An arginine on a target helix, with a glutamate three residues before it and another arginine three after, sets the tone of this site: charges of both signs lie close together. The target is a hemerythrin HHE cation binding domain protein, and the binder is a 68-residue minibinder. Every structure and binding effect here is computed, and none is measured.

Target: MPKILQHTGGDVVEVILADHRWFEEALRELRDVRSDRAAVLADLATVLVAHAEAEESKVYPSLSKKHAIAEEEVEHSEHEHDEGNEALLALMEVADTSSEEFSEKTHELSEALSHHLDEEERDVLNPARTDISQEVRDRLGEEFSAERERLIESGCGSIENVRKLVAAAKEKDKKSS

Starting binder: NKEDEENMEKYLEQAEYYYNKYLEYLNDEDISEETKEEYLKHYQRKMEMYYALYLKFRRKYLEAEAAQ

A model of the two together, with the target as the first chain:
Amino acid sequence: MPKILQHTGGDVVEVILADHRWFEEALRELRDVRSDRAAVLADLATVLVAHAEAEESKVYPSLSKKHAIAEEEVEHSEHEHDEGNEALLALMEVADTSSEEFSEKTHELSEALSHHLDEEERDVLNPARTDISQEVRDRLGEEFSAERERLIESGCGSIENVRKLVAAAKEKDKKSS
Amino acid sequence: NKEDEENMEKYLEQAEYYYNKYLEYLNDEDISEETKEEYLKHYQRKMEMYYALYLKFRRKYLEAEAAQ
């Protein structure tokens, strides 16, 4: 089980930040050829999908409703989740974890995720910390943690599910173009 | 006030976390120079962002104290 199960409840900003720190370490492990890269990727896929889905269902709507972030910021963040899932899938489809292709796709995933994490901390989490009451942030932390755990237990990081997420995002892009 | 002091402390904690990560990777002899450079840039940028937020709330805190 991912170590992330140890982060339950409390301020949603702090829970999400802890997830971000976990992603940074997982990406470092994924780049290390001495690690069990397949096992690291499986854990990363599960936690990344659960984290993103829980943010979209439990956190972003409340932050937008309470005017801490604009609807355009929610849409941008969801689009970046879609791009992250696309990069994740591209990596998951590489069978040989020792190949140059695996390392290239790892780099692409790392760039996409790092970009998103930096923007979210700056443009979503910092406004949430300053503009949303502690009571609301604690409630959101409980809701986010529960949904993330539910999704992790459902096996949400399977390649079949990631393929569905990417396909759904591509349908959304075709309608908006 | 109390919210500004709490924000100041939280932002300083994040800046210190990234500074310590920066030092950890600076001293890591087992990763490639390319990977080390990427991590050092990343951690430095995040440390600087949180330190700027710390200074912002430190200034607000000190201004509120001077107004008392």

That arginine is the target's Arg28. Replacements are always in the binder, and each mutant is built on the running best, initially the starting design.

## Mutant 1

Arginine goes in place of Gln14, which hydrogen-bonds to the target's Arg21 from the first helix. The replacement is predicted to destabilize the complex. No reliable pose emerges, perhaps because two positive side chains now meet.

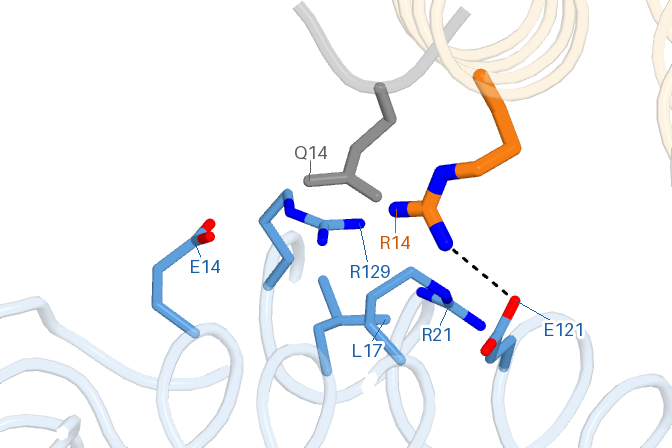
Arginine in place of Gln14 near target Arg21, with the old side chain gray, the new one orange and target residues blue. Throughout, dashed lines are the polar contacts of just the one model drawn; the text follows the consensus of the predictions, so the two can differ.

## Mutant 2

On the second helix, arginine stands in place of Glu38, salt-bridged to target Arg31, and glutamine in place of Leu53, which grazes target Asn126. The pair is inferior by the score, and its placement is uncertain. Charge reversal beside Arg31 is a plausible cause, though not isolated.

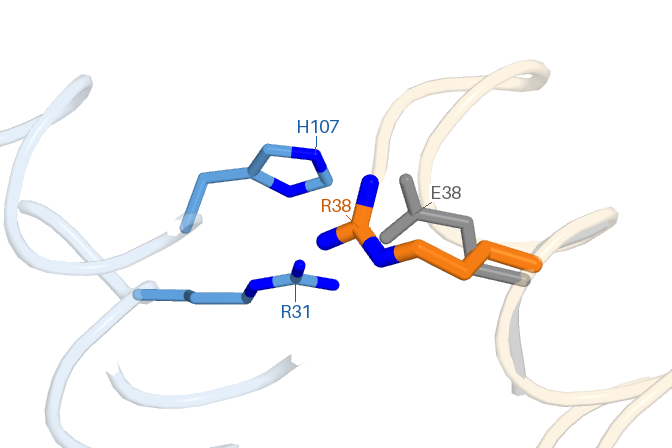
Arginine in place of Glu38, overlaid on the earlier pose near target Arg31 and His107.

## Mutant 3

This mutant has glutamine in place of Tyr18, lysine in place of Tyr25 and histidine in place of Tyr50. The tyrosines hydrogen-bond to the target's Arg21 and Glu24, its Arg28, and its Glu121, respectively. Together the replacements are predicted to be damaging. The binder finds no dependable position, and the blame cannot be divided.

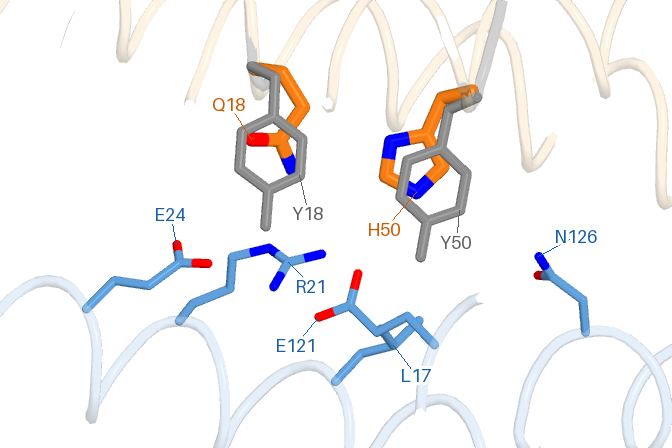
Glutamine in place of Tyr18 and histidine in place of Tyr50, overlaid on the earlier pose near target Arg21, Glu24 and Glu121.

## Mutant 4

Methionine in place of Tyr50 removes the hydroxyl that bonds to target Glu121. By the score, this mutant is inferior. Its docking is unresolved, suggesting that a flexible, greasy chain cannot stand in for the ring and its hydrogen bond.

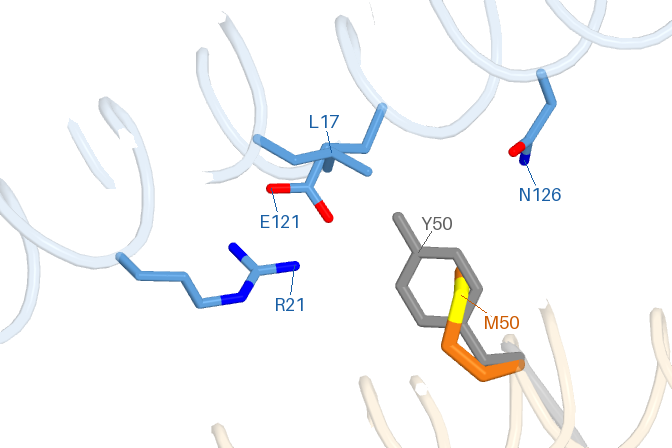
Methionine in place of Tyr50, overlaid on the earlier pose near target Glu121 and Asn126.

## Mutant 5

Aspartate goes in place of Tyr11, which rests against the target's Asn126 and Arg129. The prediction is a destabilized complex, without a trustworthy pose. Broad ring packing apparently matters more here than a short acid near an arginine.

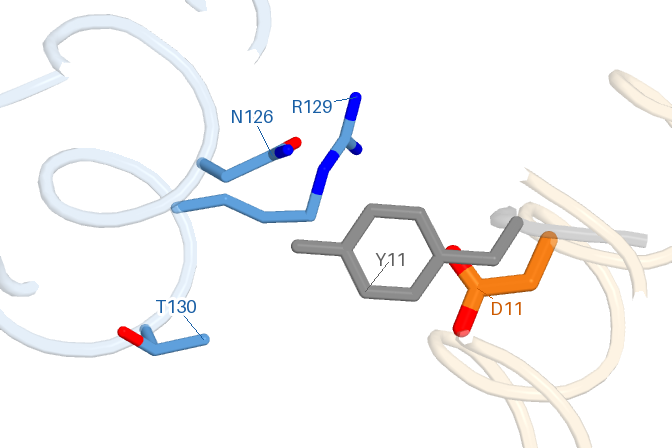
Aspartate in place of Tyr11, overlaid on the earlier pose near target Asn126 and Arg129.

## Mutant 6

Arginine in place of Tyr50, the partner of target Glu121, comes with isoleucine in place of Leu53, at the edge of target Asn126. The combination is predicted to be damaging. No convincing pose forms, although arginine could pair with glutamate. As with methionine, the missing tyrosine may be responsible.

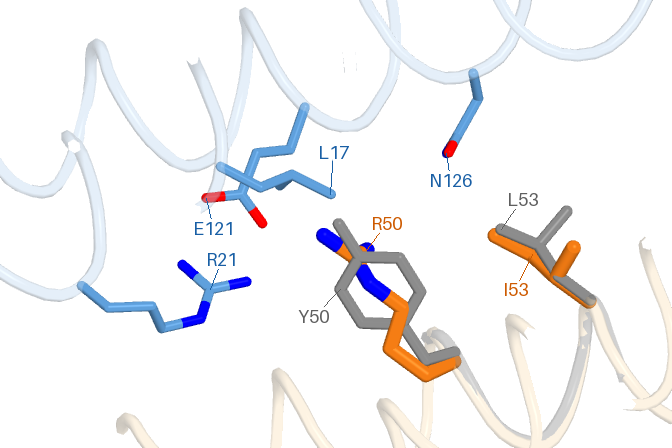
Arginine in place of Tyr50 and isoleucine in place of Leu53, overlaid on the earlier pose near target Glu121 and Asn126.

## Mutant 7

Glutamate goes in place of Tyr25, which stacks against and hydrogen-bonds to target Arg28, and lysine in place of Glu34, a loop residue with no lasting target contact. The pair is predicted to stabilize the complex greatly and becomes the running best.

The binder's Glu25 forms a salt bridge with Arg28, while Lys34 stays free. Binder Ile31 also settles against Arg28, and the backbone of binder Asp30 bonds to target Arg34. The new charge pair is the likelier cause, but neither replacement is tested alone.

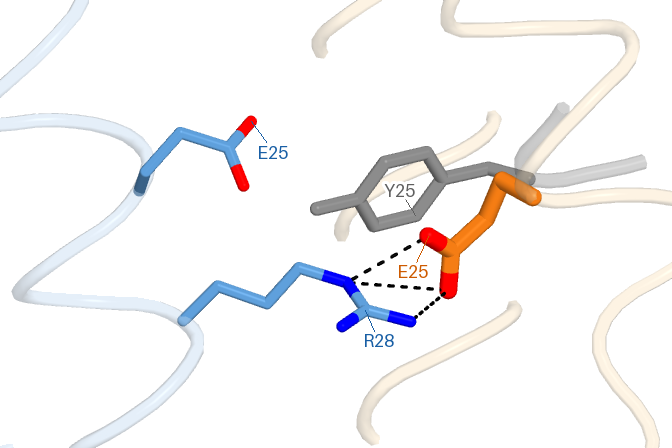
Glutamate in place of Tyr25, with target Glu25 and Arg28.

## Mutant 8

Leucine stands in place of Lys46, which bridges the target's Asp118 and Glu121 despite lying near its Arg21. This is far inferior by the score. Leucine packs against both acids without balancing their charge, the probable cost, and binder Tyr11 and Gln14 lose hydrogen bonds.

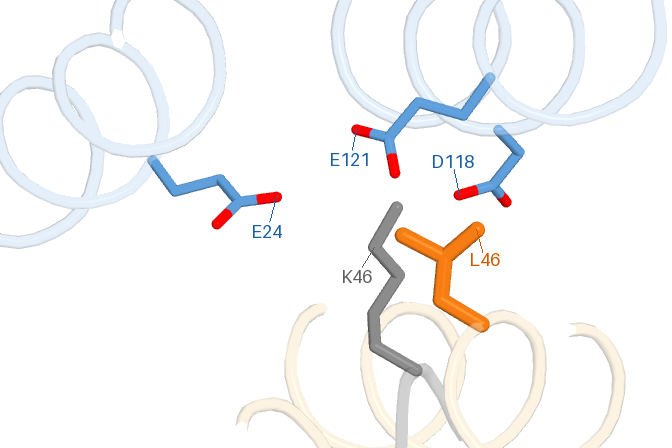
Leucine in place of Lys46, with target Glu24, Asp118 and Glu121.

## Mutant 9

Here arginine is in place of Tyr39, aspartate in place of Tyr43 and arginine in place of Met49. Tyr39 lies against the target's Arg28 and Arg31 and bonds to its backbone, Tyr43 bonds to its Glu25, and Met49 skims its Glu121. Severe destabilization is predicted, with no settled pose. Positions 39 and 43 would both face like charges, which may explain it.

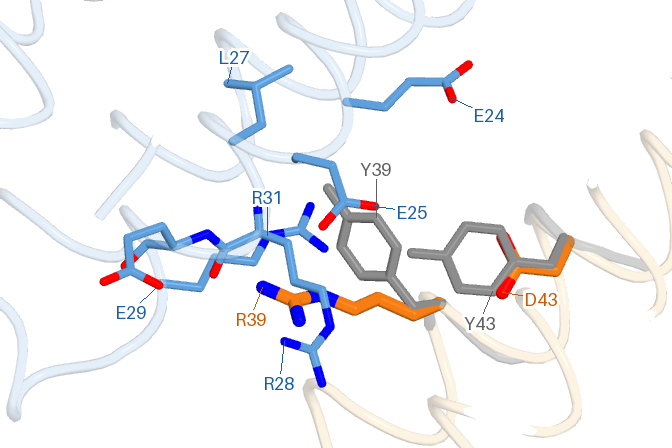
Arginine in place of Tyr39 and aspartate in place of Tyr43, overlaid on the earlier pose near target Glu25, Arg28 and Arg31.

## Mutant 10

Glutamate in place of Tyr17, which leans on target Arg21, accompanies isoleucine in place of Leu53, beside target Asn126. The two are predicted to be very damaging. The glutamate holds no contact, while isoleucine remains as peripheral as leucine. Lost ring packing seems the likelier cause, despite new salt bridges elsewhere.

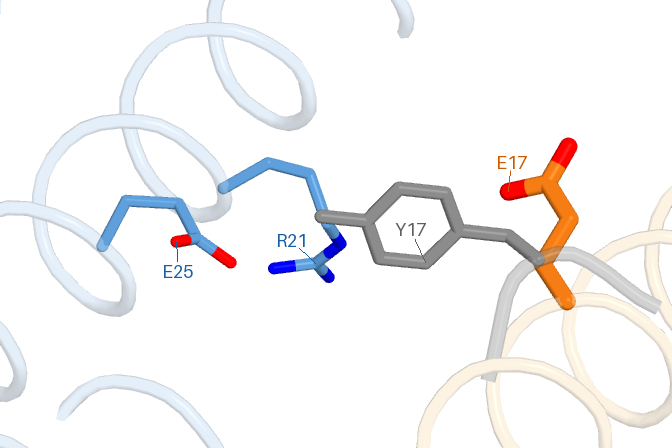
Glutamate in place of Tyr17, with target Arg21 and Glu25.

## Mutant 11

Leucine goes in place of the binder's Glu25, the salt-bridge partner of target Arg28. The score ranks this mutant far inferior. The pose becomes unreliable, supporting the inference that this position needs polar pairing with the arginine, best supplied by an acid.

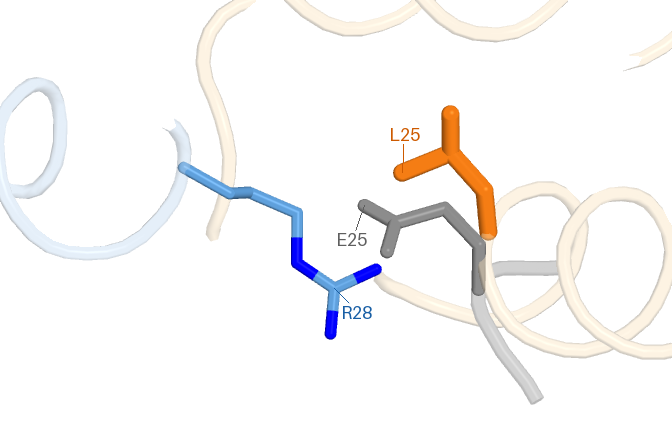
Leucine in place of binder Glu25, with target Arg28.

## Mutant 12

Tyrosine stands in place of His42, which packs against and hydrogen-bonds to target Glu24. It is predicted to destabilize the complex. Tyrosine keeps both contacts and reaches target Ser114, but binder Ile31 leaves Arg28 and binder Tyr39 loses a bond to the target's backbone. The larger ring may unsettle its neighbours in this pose.

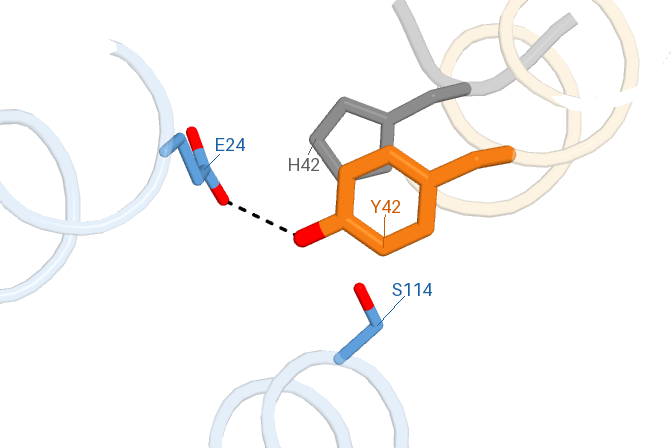
Tyrosine in place of His42, with target Glu24 and Ser114.

## Mutant 13

Tyrosine goes in place of Lys21 and arginine in place of Tyr43. Both old residues engage the target's Glu25, by salt bridge and hydrogen bond respectively. Heavy damage is predicted, and the binder has no clear placement. Moving the positive charge between helices apparently fails to preserve the arrangement around that glutamate.

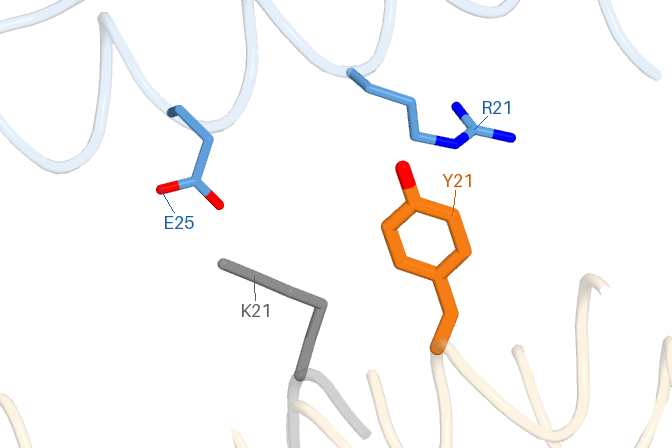
Tyrosine in place of Lys21 and arginine in place of Tyr43, overlaid on the earlier pose near target Arg21 and Glu25.

## Mutant 14

Glutamate in place of Asp28, a loop residue salt-bridged to target Arg28, joins lysine in place of Leu53, near target Asn126. The result is much inferior by the score. The longer acid only brushes Arg28, and lysine only brushes Asn126. Side-chain length may matter in the loop, though lysine could share the blame.

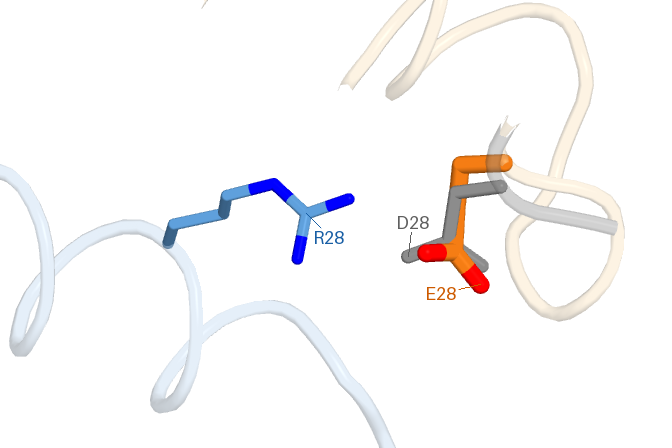
Glutamate in place of Asp28, with target Arg28.

## Mutant 15

Leucine goes in place of Tyr39, which lies against target Arg28 and Arg31, and glutamate in place of Lys46, which pairs with target Asp118 and Glu121. These are predicted to destabilize the complex sharply, leaving no credible pose. An acid facing two acids is a likely contributor.

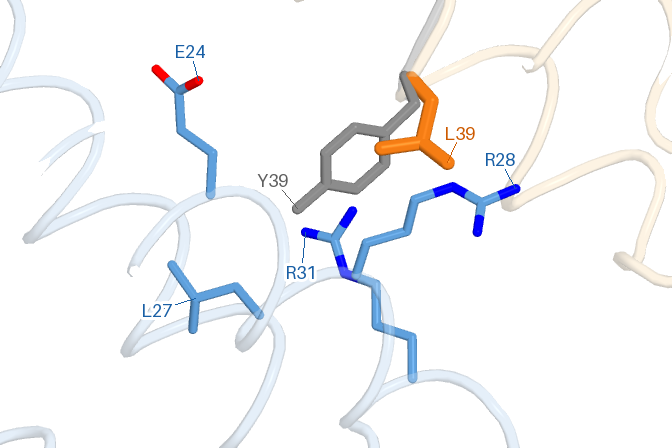
Leucine in place of Tyr39, overlaid on the earlier pose near target Arg28 and Arg31.

## Mutant 16

This mutant carries glutamate in place of Gln14, bonded to target Arg21, and aspartate in place of Tyr39, packed against target Arg28 and Arg31. It is inferior by the score. All three arginines gain salt bridges, yet binder Tyr11 loses packing on Asn126 and binder Ile31 on Arg28. Added charge pairs may not repay the lost packing.

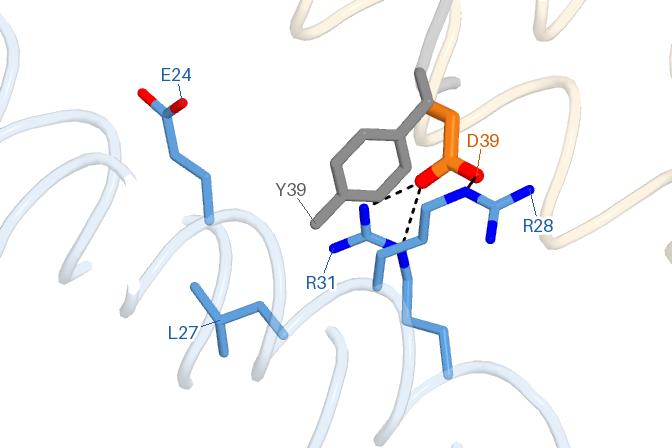
Aspartate in place of Tyr39, with target Glu24, Arg28 and Arg31.

## Mutant 17

Glycine stands in place of Thr35, a loop residue in faint contact with target Arg28 and Arg31. The replacement is predicted to be advantageous and joins the running best.

The binder shifts, bringing Gly35 just within reach of target His107. Binder Tyr11 and Tyr17 gain hydrogen bonds to the target's Arg129 and Glu25, while binder Glu38 loses its bridge to Arg31. Glycine's backbone freedom may permit a better overall fit.

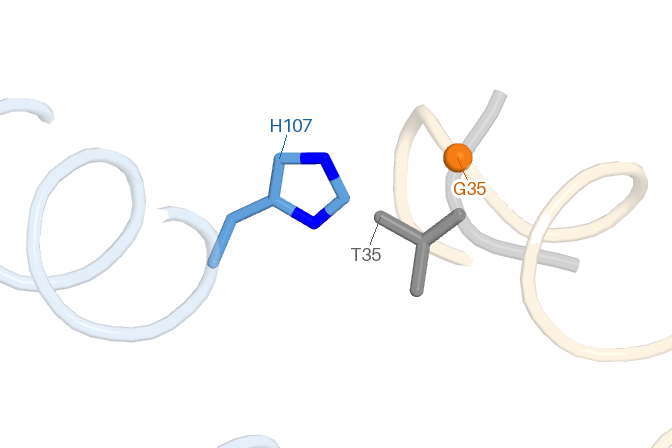
Glycine in place of Thr35 near target His107, with the old binder overlaid on the new pose.

## Mutant 18

Asparagine goes in place of Tyr18, asparagine in place of Tyr39 and tyrosine in place of His42. Tyr18 bonds to the target's Arg21 and Glu24, Tyr39 now lies against its Arg31, His107 and Ser110, and His42 against its Ser114. The trio is superior by the score and is carried forward.

Both asparagines make only light contact. Tyr42 hydrogen-bonds to target Glu24 and packs against it, Ser114 and Asp118, while binder Tyr17, Tyr43 and Lys46 also engage that glutamate. Tyr42 was unfavorable alone in the earlier pose, so the shift or the smaller neighbours may make room for it. No single replacement can take the credit.

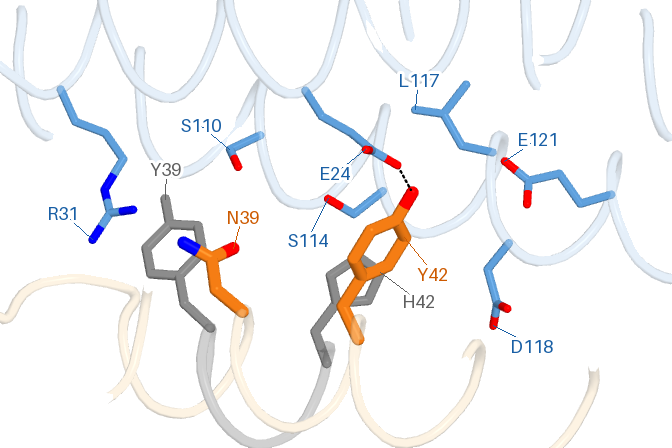
Tyrosine in place of His42 and asparagine in place of Tyr39, with target Glu24, Arg31, Ser110, Ser114 and Asp118.

## What the predictions favor

Mutant 18 is the overall best, far superior to the start by the score and with a confidently predicted interface. It carries Asn18, Glu25, Lys34, Gly35, Asn39 and Tyr42.

Final binder: NKEDEENMEKYLEQAEYNYNKYLEELNDEDISEKGKEENLKYYQRKMEMYYALYLKFRRKYLEAEAAQ

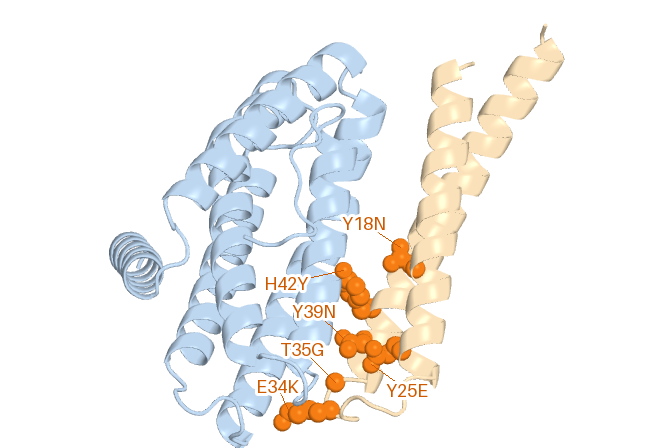
The final complex, with the target pale blue, the binder pale orange and side chains that differ from the start as orange spheres.

The predictions favor acids around the target's Arg28: glutamate at binder position 25, which finally reaches target Arg31 too, and probably the shorter aspartate at 28. The target's acids are best met by lysines, with binder Lys46 pairing with Glu24 and Glu121, and binder Lys21 with Glu25.

Binder tyrosines supply packing and hydrogen bonds: Tyr11 at target Asn126 and Arg129, Tyr50 at Glu121 and, on less direct evidence, Tyr17 at Arg21 and Glu24. Glutamine suits binder position 14 and glycine position 35. Tyr42 is favored only in the shifted pose alongside Asn18 and Asn39.

The models argue against leucine at the charged positions 25 and 46, against like charges facing each other at position 14, and against trading a packed ring for a charge merely because an opposite charge lies nearby.